Side-chain substitutions in an antibody Fv directed at a UPF0033 domain protein

The surface covered by this antibody Fv is a mostly helical face of a UPF0033 domain-containing protein from Pseudomonadota. Two helical stretches present leucine, valine and alanine side chains among charged ones, with loops and a nearby strand at the margins. All structures and binding outcomes described here are computational estimates, and none has been measured.

Target: MSRSNARTERGRRWYVGDRLHVDVRGLPCPEPLVAVLRLIDGGEAGDGLTALVSQEPLLLYPELDARGWRHRMVTPAADMPLRDGEVLLEIQRGPA

Starting Fv: VH: QVQLQESGPGLVKPSQTLSLTCSFSGFSSSGVGFRAGWIRQPSGKGLEWLAYILATGKTNYNPSLKSRLTISKDTSKNQVSLKITSVTAADTAVYFCARKFFIGFEYWGQGTLVTVSS VL: DIQMTQSTSSLSASVGDRVTITCRASQRIYNLLAWYQQKPGKAVKLLIYYASSLESGVPSRFSGSGSGTDYTLTISSLQQEDFATYFCQQDYSTPITFGQGTKLEIK

Computed backbone of the complex, before any changes:
Amino acid sequence: MSRSNARTERGRRWYVGDRLHVDVRGLPCPEPLVAVLRLIDGGEAGDGLTALVSQEPLLLYPELDARGWRHRMVTPAADMPLRDGEVLLEIQRGPA
Amino acid sequence: QVQLQESGPGLVKPSQTLSLTCSFSGFSSSGVGFRAGWIRQPSGKGLEWLAYILATGKTNYNPSLKSRLTISKDTSKNQVSLKITSVTAADTAVYFCARKFFIGFEYWGQGTLVTVSS
Amino acid sequence: DIQMTQSTSSLSASVGDRVTITCRASQRIYNLLAWYQQKPGKAVKLLIYYASSLESGVPSRFSGSGSGTDYTLTISSLQQEDFATYFCQQDYSTPITFGQGTKLEIK
């Protein structure tokens, strides 16, 4: 398994296999949401991405719905522990 | 470079249907839908939102005009269209199309003037 | 429907001045507000989203603030190119609504 990390002005990103991961923890609201939405709209996310966020991003969900994308919160692998309140989101394109 | 371009008739007679098309270029969102809308501005007046269409194709209309409006899109052509039926002089305005990313509309066309006159 | 009120329709200022334009919503809009610049013959430009976030490419002399029902756009040091009409817009509920605009005249 290989990872590549790319830091942008709106967060750190890398791949696990073909799946894009982005860490937007510590960014002030609404920048975590903007970073995720730019990856989706720009096509960098392909059919989905995984996002680490400082807290559940409720304002993101209507924006995903408007784009036909879905989300779920997932339990991270043991080598990616989360602090209290942090969440790991799987975000993917909905059915055609 | 992102660009939006309105295309409209310029002049429309009362009671006719006004048809507008907006073409989007400069986007690199292959396979991803877009959310876009129409806003108008009568001479010397403020901006009035008319409609937007979501990436899913779902439509939202200004309720004050809903019975006369139809918004549609052709994603293969990167186009969004608006029709307004039964126009009157009150529909004379500059018509803008705009793309909606998050809060607000981040890209606008330059607008196209439509005059409703006999 | 949410009414957006810009109490000042026209405002005169000199280059270098600090300018504040206000916008009031008829109910709480939870910072779901945008500010725009409109110049004759040019596309409308988004300046501020989410009440205080600066759009990419917009000069840092522009800033937004406020909460609840009261929001402001500030230009910290007015430039010649800032002559324009400025609109607020709420994005909390449909229909999307705009303030009536504030025309900023330089000199």
């Amino acid at each position: 398994m290989s990872r590549s990390n790319a830091r942008t002005e709106r967060g750190r990103r890398w791949y696990v296999g073909d799946r894009l991961h982005v860490d937007v923890r510590g960014l002030p609201c609404p920048e975590p949401l903007v970073a995720v939405l730019r990856l989706i709209d720009g096509g960098e996310a392909g059919d989905g991405l995984t996002a680490l966020v400082s807290q559940e991003p409720l304002l993101l969900y209507p924006e995903l719905d408007a784009r036909g994308w879905r989300h779920r919160m997932v339990t991270p692998a043991a080598d990616m522990p989360l602090r209290d309140g942090e969440v790991l989101l799987e975000i993917q394109r909905g059915p055609a | 470079q992102v660009q939006l371009q309105e295309s409209g008739p310029g002049l429309v007679k009362p009671s006719q249907t006004l048809s507008l098309t907006c073409s989007f270029s400069g986007f690199s969102s292959s396979g991803v839908g877009f959310r876009a809308g129409w806003i108008r501005q009568p001479s010397g007046k403020g901006l009035e939102w008319l409609a937007y269409i979501l990436a899913t194709g779902k439509t939202n209309y200004n309720p004050s005009l809903k019975s006369r409006l139809t918004i549609s899109k052709d994603t293969s052509k990167n186009q969004v269209s608006l029709k307004i039926t039964s126009v009157t002089a009150a529909d004379t305005a500059v018509y803008f199309c705009a793309r909606k990313f998050f809060i607000g509309f981040e890209y606008w066309g330059q607008g196209t003037l439509v005059t409703v006159s006999s | 429907d949410i009414q957006m009120t810009q109490s000042t329709s026209s405002l005169s200022a000199s280059v270098g001045d600090r300018v504040t334009i206000t916008c009031r919503a008829s109910q709480r809009i939870y910072n779901l507000l945008a500010w725009y610049q409109q110049k004759p013959g040019k596309a409308v430009k988004l300046l501020i989203y989410y009440a205080s976030s600066l759009e990419s490419g917009v000069p840092s002399r522009f800033s937004g603030s406020g909460s609840g029902t009261d929001y402001t756009l500030t230009i910290s040091s007015l430039q010649q190119e800032d002559f324009a009409t400025y609109f607020c817009q709420q994005d909390y509920s449909t229909p999307i609504t705009f303030g009536q605009g504030t025309k900023l005249e330089i000199k």

Residues are numbered sequentially along each chain, and those of the binder are marked VH or VL. Each step alters the template, meaning the best design so far, which at first is the starting Fv.

Step 1 makes the substitution VL Y49A. This framework tyrosine forms a hydrogen bond with target Glu31 and rests against Val34. By the model, the variant is far less likely to bind, and it cannot be placed reliably on the target. Alanine has neither the hydroxyl nor the ring, so it probably gives up a polar and a nonpolar contact at once. The template is unchanged.

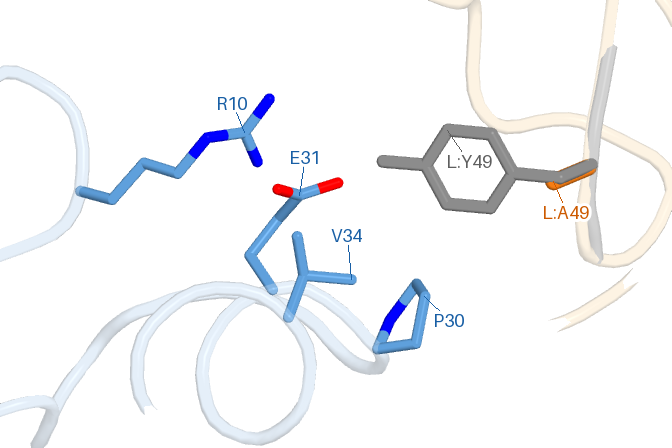
VL Y49A is overlaid on the template's pose, with the old side chain gray, the new one orange, and target Arg10, Pro30, Glu31 and Val34 blue. Each close-up shows one of several predicted models, with close polar atoms joined by dashes; only those that persist from model to model count as bonds in the text.

Step 2, VH T56D, changes a CDR-H2 threonine that grazes the target from Asp65 to Gly68. Predicted binding becomes much less likely, and threonine stays. No dependable complex emerges, but one plausible cause is repulsion between the new carboxylate and target Asp65.

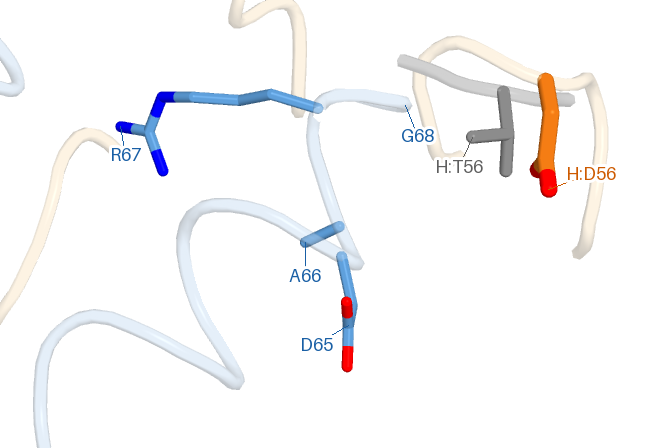
VH T56D is shown beside target Asp65, Ala66, Arg67 and Gly68.

In step 3, VH V32H replaces a CDR-H1 valine that has no consistent contact with the target. The modelled likelihood of binding is about the same, so the template keeps valine. The histidine brushes target Gly43 and Arg93, while VH Ala55 loses its packing against target Arg67. The position seems to have room for a larger, more polar group without profiting from it.

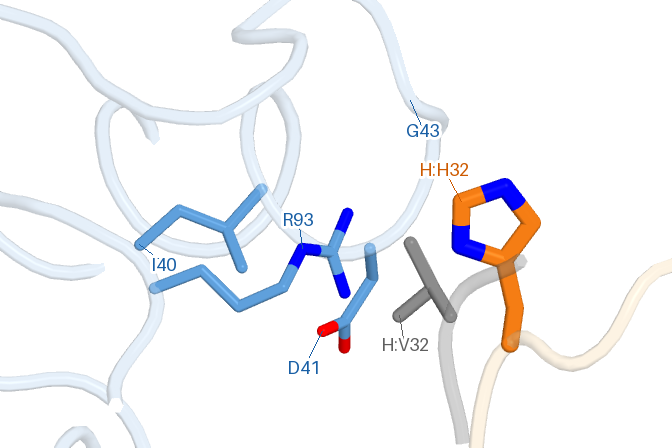
VH V32H is shown near target Ile40, Asp41, Gly43 and Arg93.

Step 4 combines VH F34L + VH F101I. VH Phe34, in CDR-H1, makes no regular target contact. VH Phe101, in CDR-H3, lies against target Val34, Leu37, Arg38 and Asp41, and its backbone forms a hydrogen bond with target Arg67. The model finds the pair far less likely to bind, and it is discarded. Although the pose is uncertain, the earlier contacts point toward position 101, where a branched isoleucine may not cover the same surface as a flat ring.

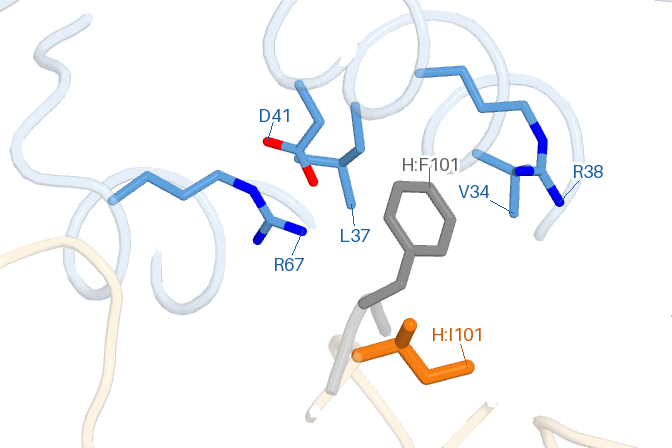
VH F101I is overlaid on the template's pose among target Val34, Leu37, Arg38, Asp41 and Arg67.

Step 5 is VH R35Y + VH F101L. It replaces the same ring along with a CDR-H1 arginine that forms a salt bridge with target Glu63 and lies near the like charge of target Arg67. This variant is computed to be less likely to bind and is not kept. The tyrosine meets target Ala66, and the leucine retains target Leu37, Arg38 and the backbone bond but loses Val34 and Asp41. VH Phe102 also loses target Val34. New salt bridges, from VH Arg99 to target Asp41 and from VL Glu55 to target Arg38, apparently do not make up for these losses.

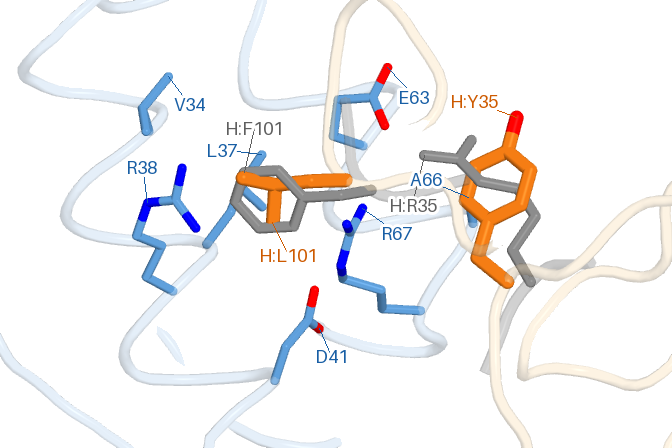
VH R35Y + VH F101L is shown with target Val34, Leu37, Arg38, Asp41, Glu63, Ala66 and Arg67.

Step 6, VH L54K + VH F101E, puts charges in place of the CDR-H3 ring and a CDR-H2 leucine that touches target Ala66. Binding is far less likely in the model, and the template stands. There is no trustworthy structure to inspect. Glutamate would plausibly be costly to bury against target Val34 and Leu37, though the lysine may contribute too.

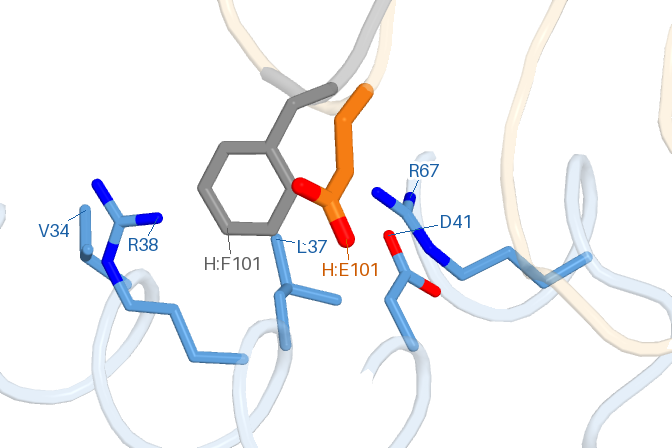
VH F101E is overlaid on the template's pose beside target Val34, Leu37, Arg38, Asp41 and Arg67.

Step 7 introduces VH T56Y + VH F102S. The threonine skims target Asp65 to Gly68, whereas VH Phe102, in CDR-H3, sits against target Pro30, Leu33, Val34 and Glu63. The predicted chance of binding falls sharply, and neither change is retained. The Fv finds no clear placement. Serine probably leaves a largely nonpolar patch uncovered, and tyrosine may crowd the end of the target helix.

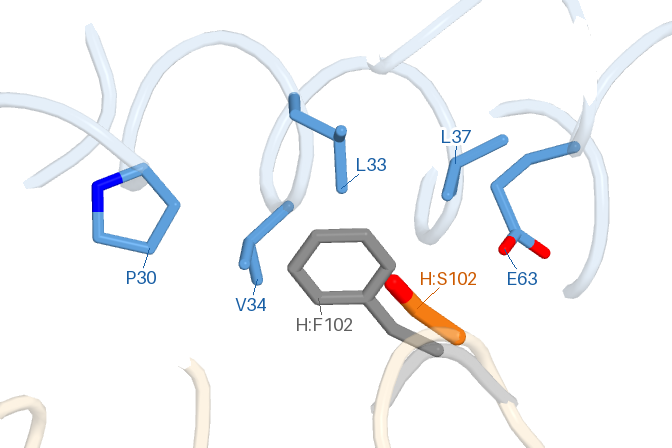
VH F102S is shown with target Pro30, Leu33, Val34, Leu37 and Glu63.

Step 8 makes VH F101Y alone, adding one hydroxyl to the ring that contacts target Val34, Leu37, Arg38 and Asp41. The model rates the variant far less likely to bind, so phenylalanine remains. No reliable pose results, but here the effect belongs to a single position. The ring may fit so closely that the hydroxyl either clashes or is buried without a hydrogen-bonding partner.

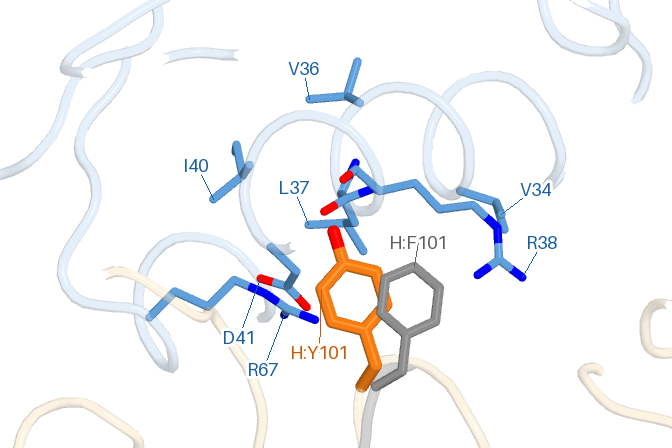
VH F101Y is overlaid on the template's pose among target Val34, Val36, Leu37, Arg38, Ile40, Asp41 and Arg67.

In step 9, VH L54F + VH F101W enlarges both the leucine on target Ala66 and the ring beside target Leu37. This pair is much less likely to bind, according to the model, and is set aside. Its geometry is unresolved. A close fit at position 101 could exclude tryptophan, although an effect of the other substitution cannot be ruled out.

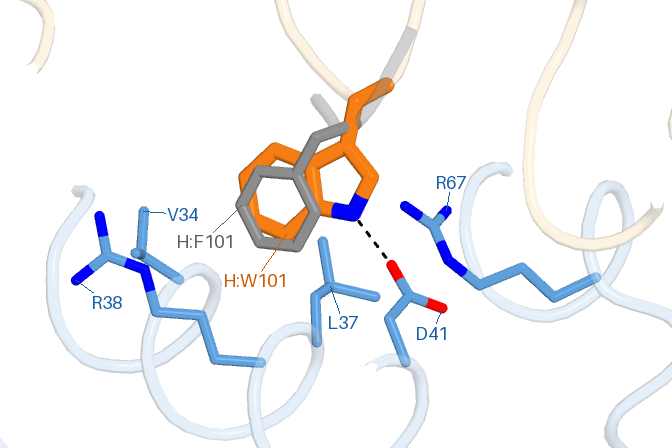
VH F101W is shown against target Val34, Leu37, Arg38, Asp41 and Arg67.

Step 10, VH S29N + VH F101T, changes that ring together with a CDR-H1 serine in slight contact with target Asp41. The calculation makes binding far less likely, leaving the template as it is. No convincing complex forms. Threonine is small and partly polar, so lost hydrophobic packing is a reasonable, if unproven, explanation.

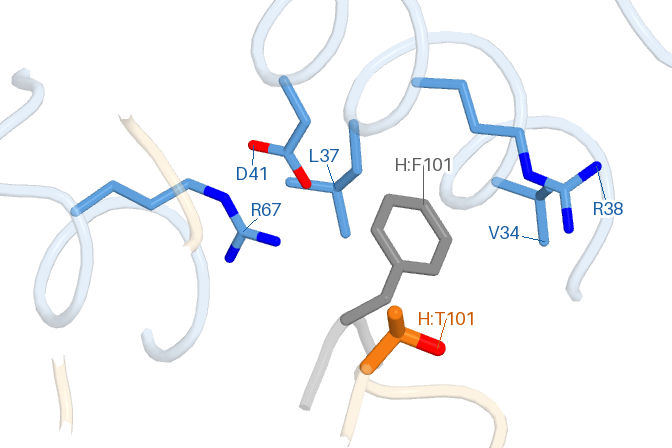
VH F101T is shown with target Val34, Leu37, Arg38, Asp41 and Arg67.

Step 11 is VH L54D, at the CDR-H2 leucine that rests on target Ala66. By the model, the variant is more likely to bind, and it becomes the template. Aspartate keeps the contact with Ala66, and VH Val32 now packs against target Asp41. The contacts do not fully explain the gain. A short, charged side chain may suit a partly exposed site better than leucine does.

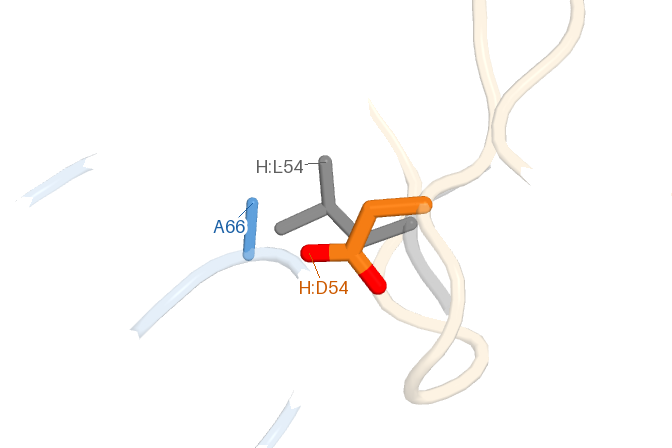
VH L54D is shown next to target Ala66.

Step 12 applies VH R35M + VH T56Y, replacing the arginine paired with target Glu63 and the threonine alongside target Asp65 to Gly68. The result is predicted to be far less likely to bind than the new template and is dropped. With no secure pose, either the lost charge or the added bulk could be responsible. Tyrosine at VH position 56 also appeared in step 7, but never on its own.

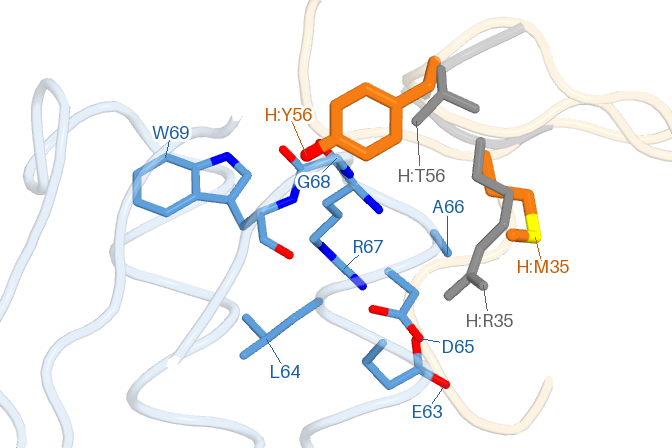
VH R35M + VH T56Y is overlaid on the template's pose along target Glu63 to Trp69.

Step 13 pairs VH S28P + VL L32R. The CDR-H1 serine lightly touches target Asp41 and Gly42, and the CDR-L1 leucine has no persistent contact. Modelled binding becomes more likely, and both substitutions join VH L54D in the template. The proline settles against target Gly42, the arginine just reaches target Leu59 and Glu63, and VL Glu55 gains a salt bridge with target Arg38. Packing is lost between VH Val32 and target Asp41, and between VH Phe102 and target Val34. Proline may stiffen its loop while arginine complements the acidic Glu63, but their contributions cannot be separated.

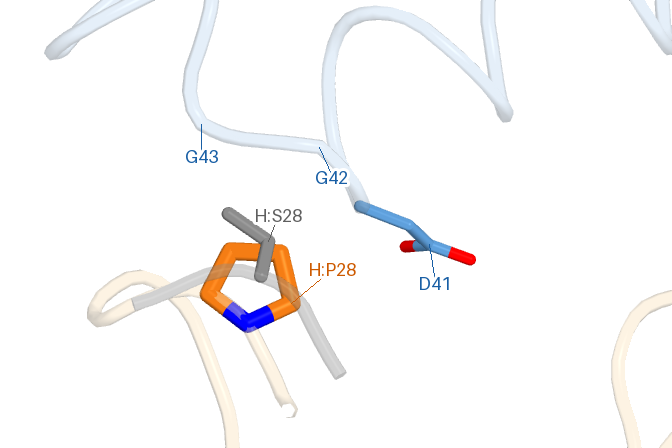
VH S28P is shown beside target Asp41, Gly42 and Gly43.

Step 14, VH F101D + VL Y50V, replaces the ring beside target Leu37 and a CDR-L2 tyrosine that lies against target Cys29, Pro30 and Leu59. The model judges binding far less likely, and both aromatic residues stay. The variant has no well-defined pose. Shortening both side chains probably strips packing from two parts of the interface, and aspartate also brings a negative charge near target Asp41.

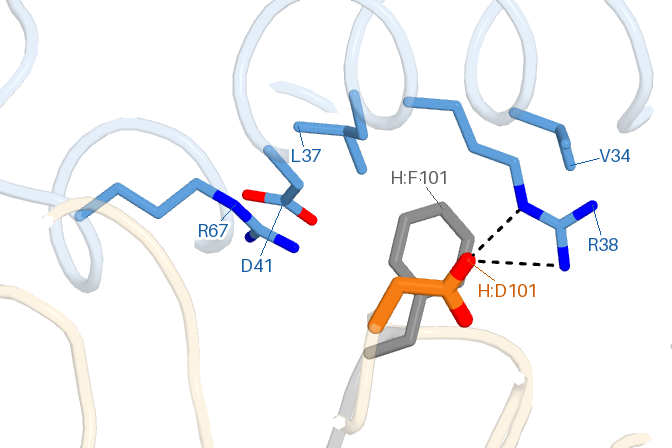
VH F101D is shown among target Val34, Leu37, Arg38, Asp41 and Arg67.

Step 15 makes VH A55V + VH F101I. The CDR-H2 alanine shares a backbone hydrogen bond with target Ala66 and touches Arg67, while the phenylalanine covers target Val34, Leu37, Arg38 and Asp41. The pair is far less likely to bind by the model and is rejected. The Fv shifts on the target. Valine still touches Arg67 but lacks the bond to Ala66, and isoleucine keeps its backbone bond to Arg67 but none of the ring's packing. A salt bridge between VH Glu106 and target Arg38 also disappears. New contacts from VH Val32, Arg99 and Phe102 seem insufficient to offset the poor fit of one or both branched side chains.

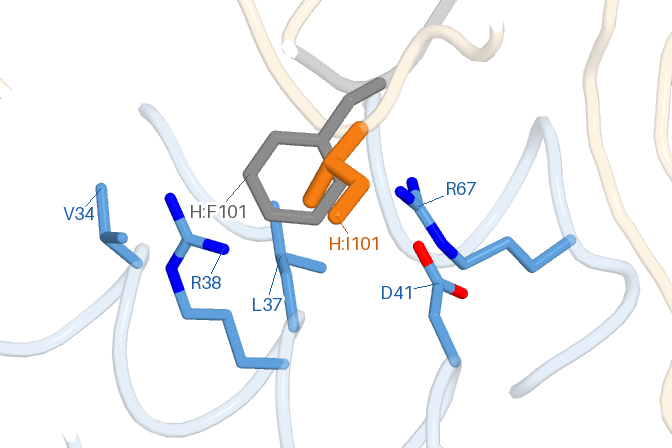
VH F101I is shown with target Val34, Leu37, Arg38, Asp41 and Arg67.

Step 16 is VH F34L + VL R32K. The phenylalanine has no lasting target contact, and the arginine grazes target Leu59 and Glu63. This variant is more likely to bind in the model, and both changes enter the template. Leucine likewise makes no regular contact, and lysine brushes only Leu59. In CDR-H1, however, the backbones of VH Ser30 and Gly31 gain hydrogen bonds to target Arg93, VH Val32 regains target Asp41, and VH Arg35 gives up its salt bridge with target Glu63. Leucine may let this loop settle differently, though the lysine could also account for the gain. The acceptance of VH F34L here suggests that VH F101I caused the loss in step 4.

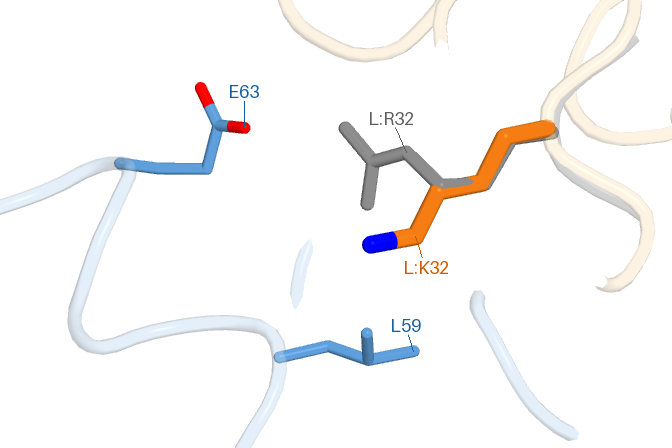
VL R32K is shown near target Leu59 and Glu63.

Step 17, VL K32I, replaces the lysine at the edge of target Leu59. The computed likelihood of binding drops steeply, and lysine is retained. The Fv adopts a different pose, with isoleucine against target Val16, outside the original site. A flexible, positive side chain may suit the neighborhood of target Glu63. Since leucine allowed the original pose, branching close to the backbone may matter as well as charge.

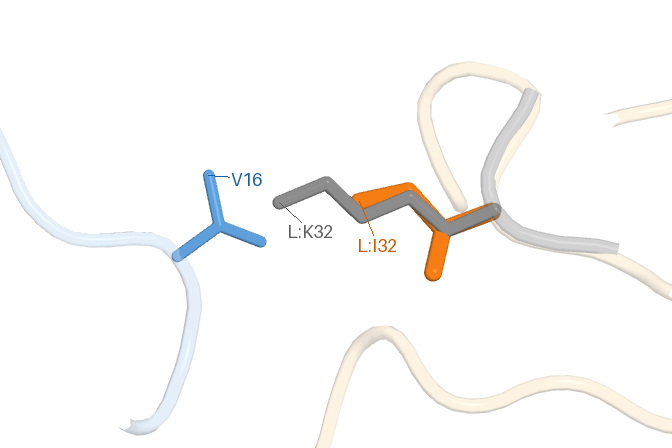
VL K32I is shown beside target Val16, with the earlier binder overlaid on the new pose.

The best design is therefore the template from step 16, carrying VH S28P + VH F34L + VH L54D + VL L32K. By the model, it is far more likely to bind than the starting Fv, and its interface is predicted with confidence.

Final Fv: VH: QVQLQESGPGLVKPSQTLSLTCSFSGFPSSGVGLRAGWIRQPSGKGLEWLAYIDATGKTNYNPSLKSRLTISKDTSKNQVSLKITSVTAADTAVYFCARKFFIGFEYWGQGTLVTVSS VL: DIQMTQSTSSLSASVGDRVTITCRASQRIYNKLAWYQQKPGKAVKLLIYYASSLESGVPSRFSGSGSGTDYTLTISSLQQEDFATYFCQQDYSTPITFGQGTKLEIK

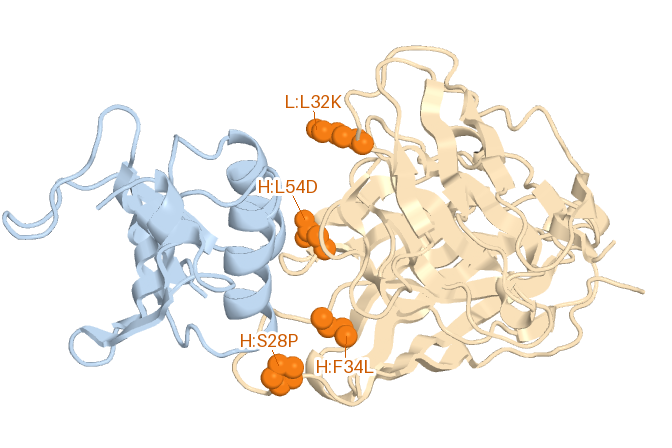
The final complex is shown with the target pale blue, the binder pale orange, and the side chains that differ from the start as orange spheres.

The predictions favor a binder that lays aromatic side chains over this target's nonpolar surface. VH Phe101 covers target Val34, Leu37 and Arg38, and VH Phe102 covers target Pro30, Leu33 and Glu63. VL Tyr49 rests on target Val34, and VL Tyr50 on target Cys29, Pro30 and Leu59. Single substitutions support VH Phe101 and VL Tyr49, whereas the evidence for the other two comes from pairs. Polar contacts surround this core: backbone hydrogen bonds run from VH Ala55 to target Ala66, from VH Phe101 to target Arg67, and from VH Ser30 and Gly31 to target Arg93. Salt bridges join VH Glu106 and VL Glu55 to target Arg38, and VH Arg35 to target Asp41.

The predicted gains come from the margins, with aspartate at VH 54 and, as parts of paired changes, proline at VH 28, leucine at VH 34 and a flexible, positive residue at VL 32. The predictions disfavor shrinking the core aromatics, replacing VH Phe101 even with tyrosine, and placing aspartate at VH 56 or isoleucine at VL 32. More tentatively, they favor keeping arginine at VH 35 and avoiding added bulk at VH 55 and 56.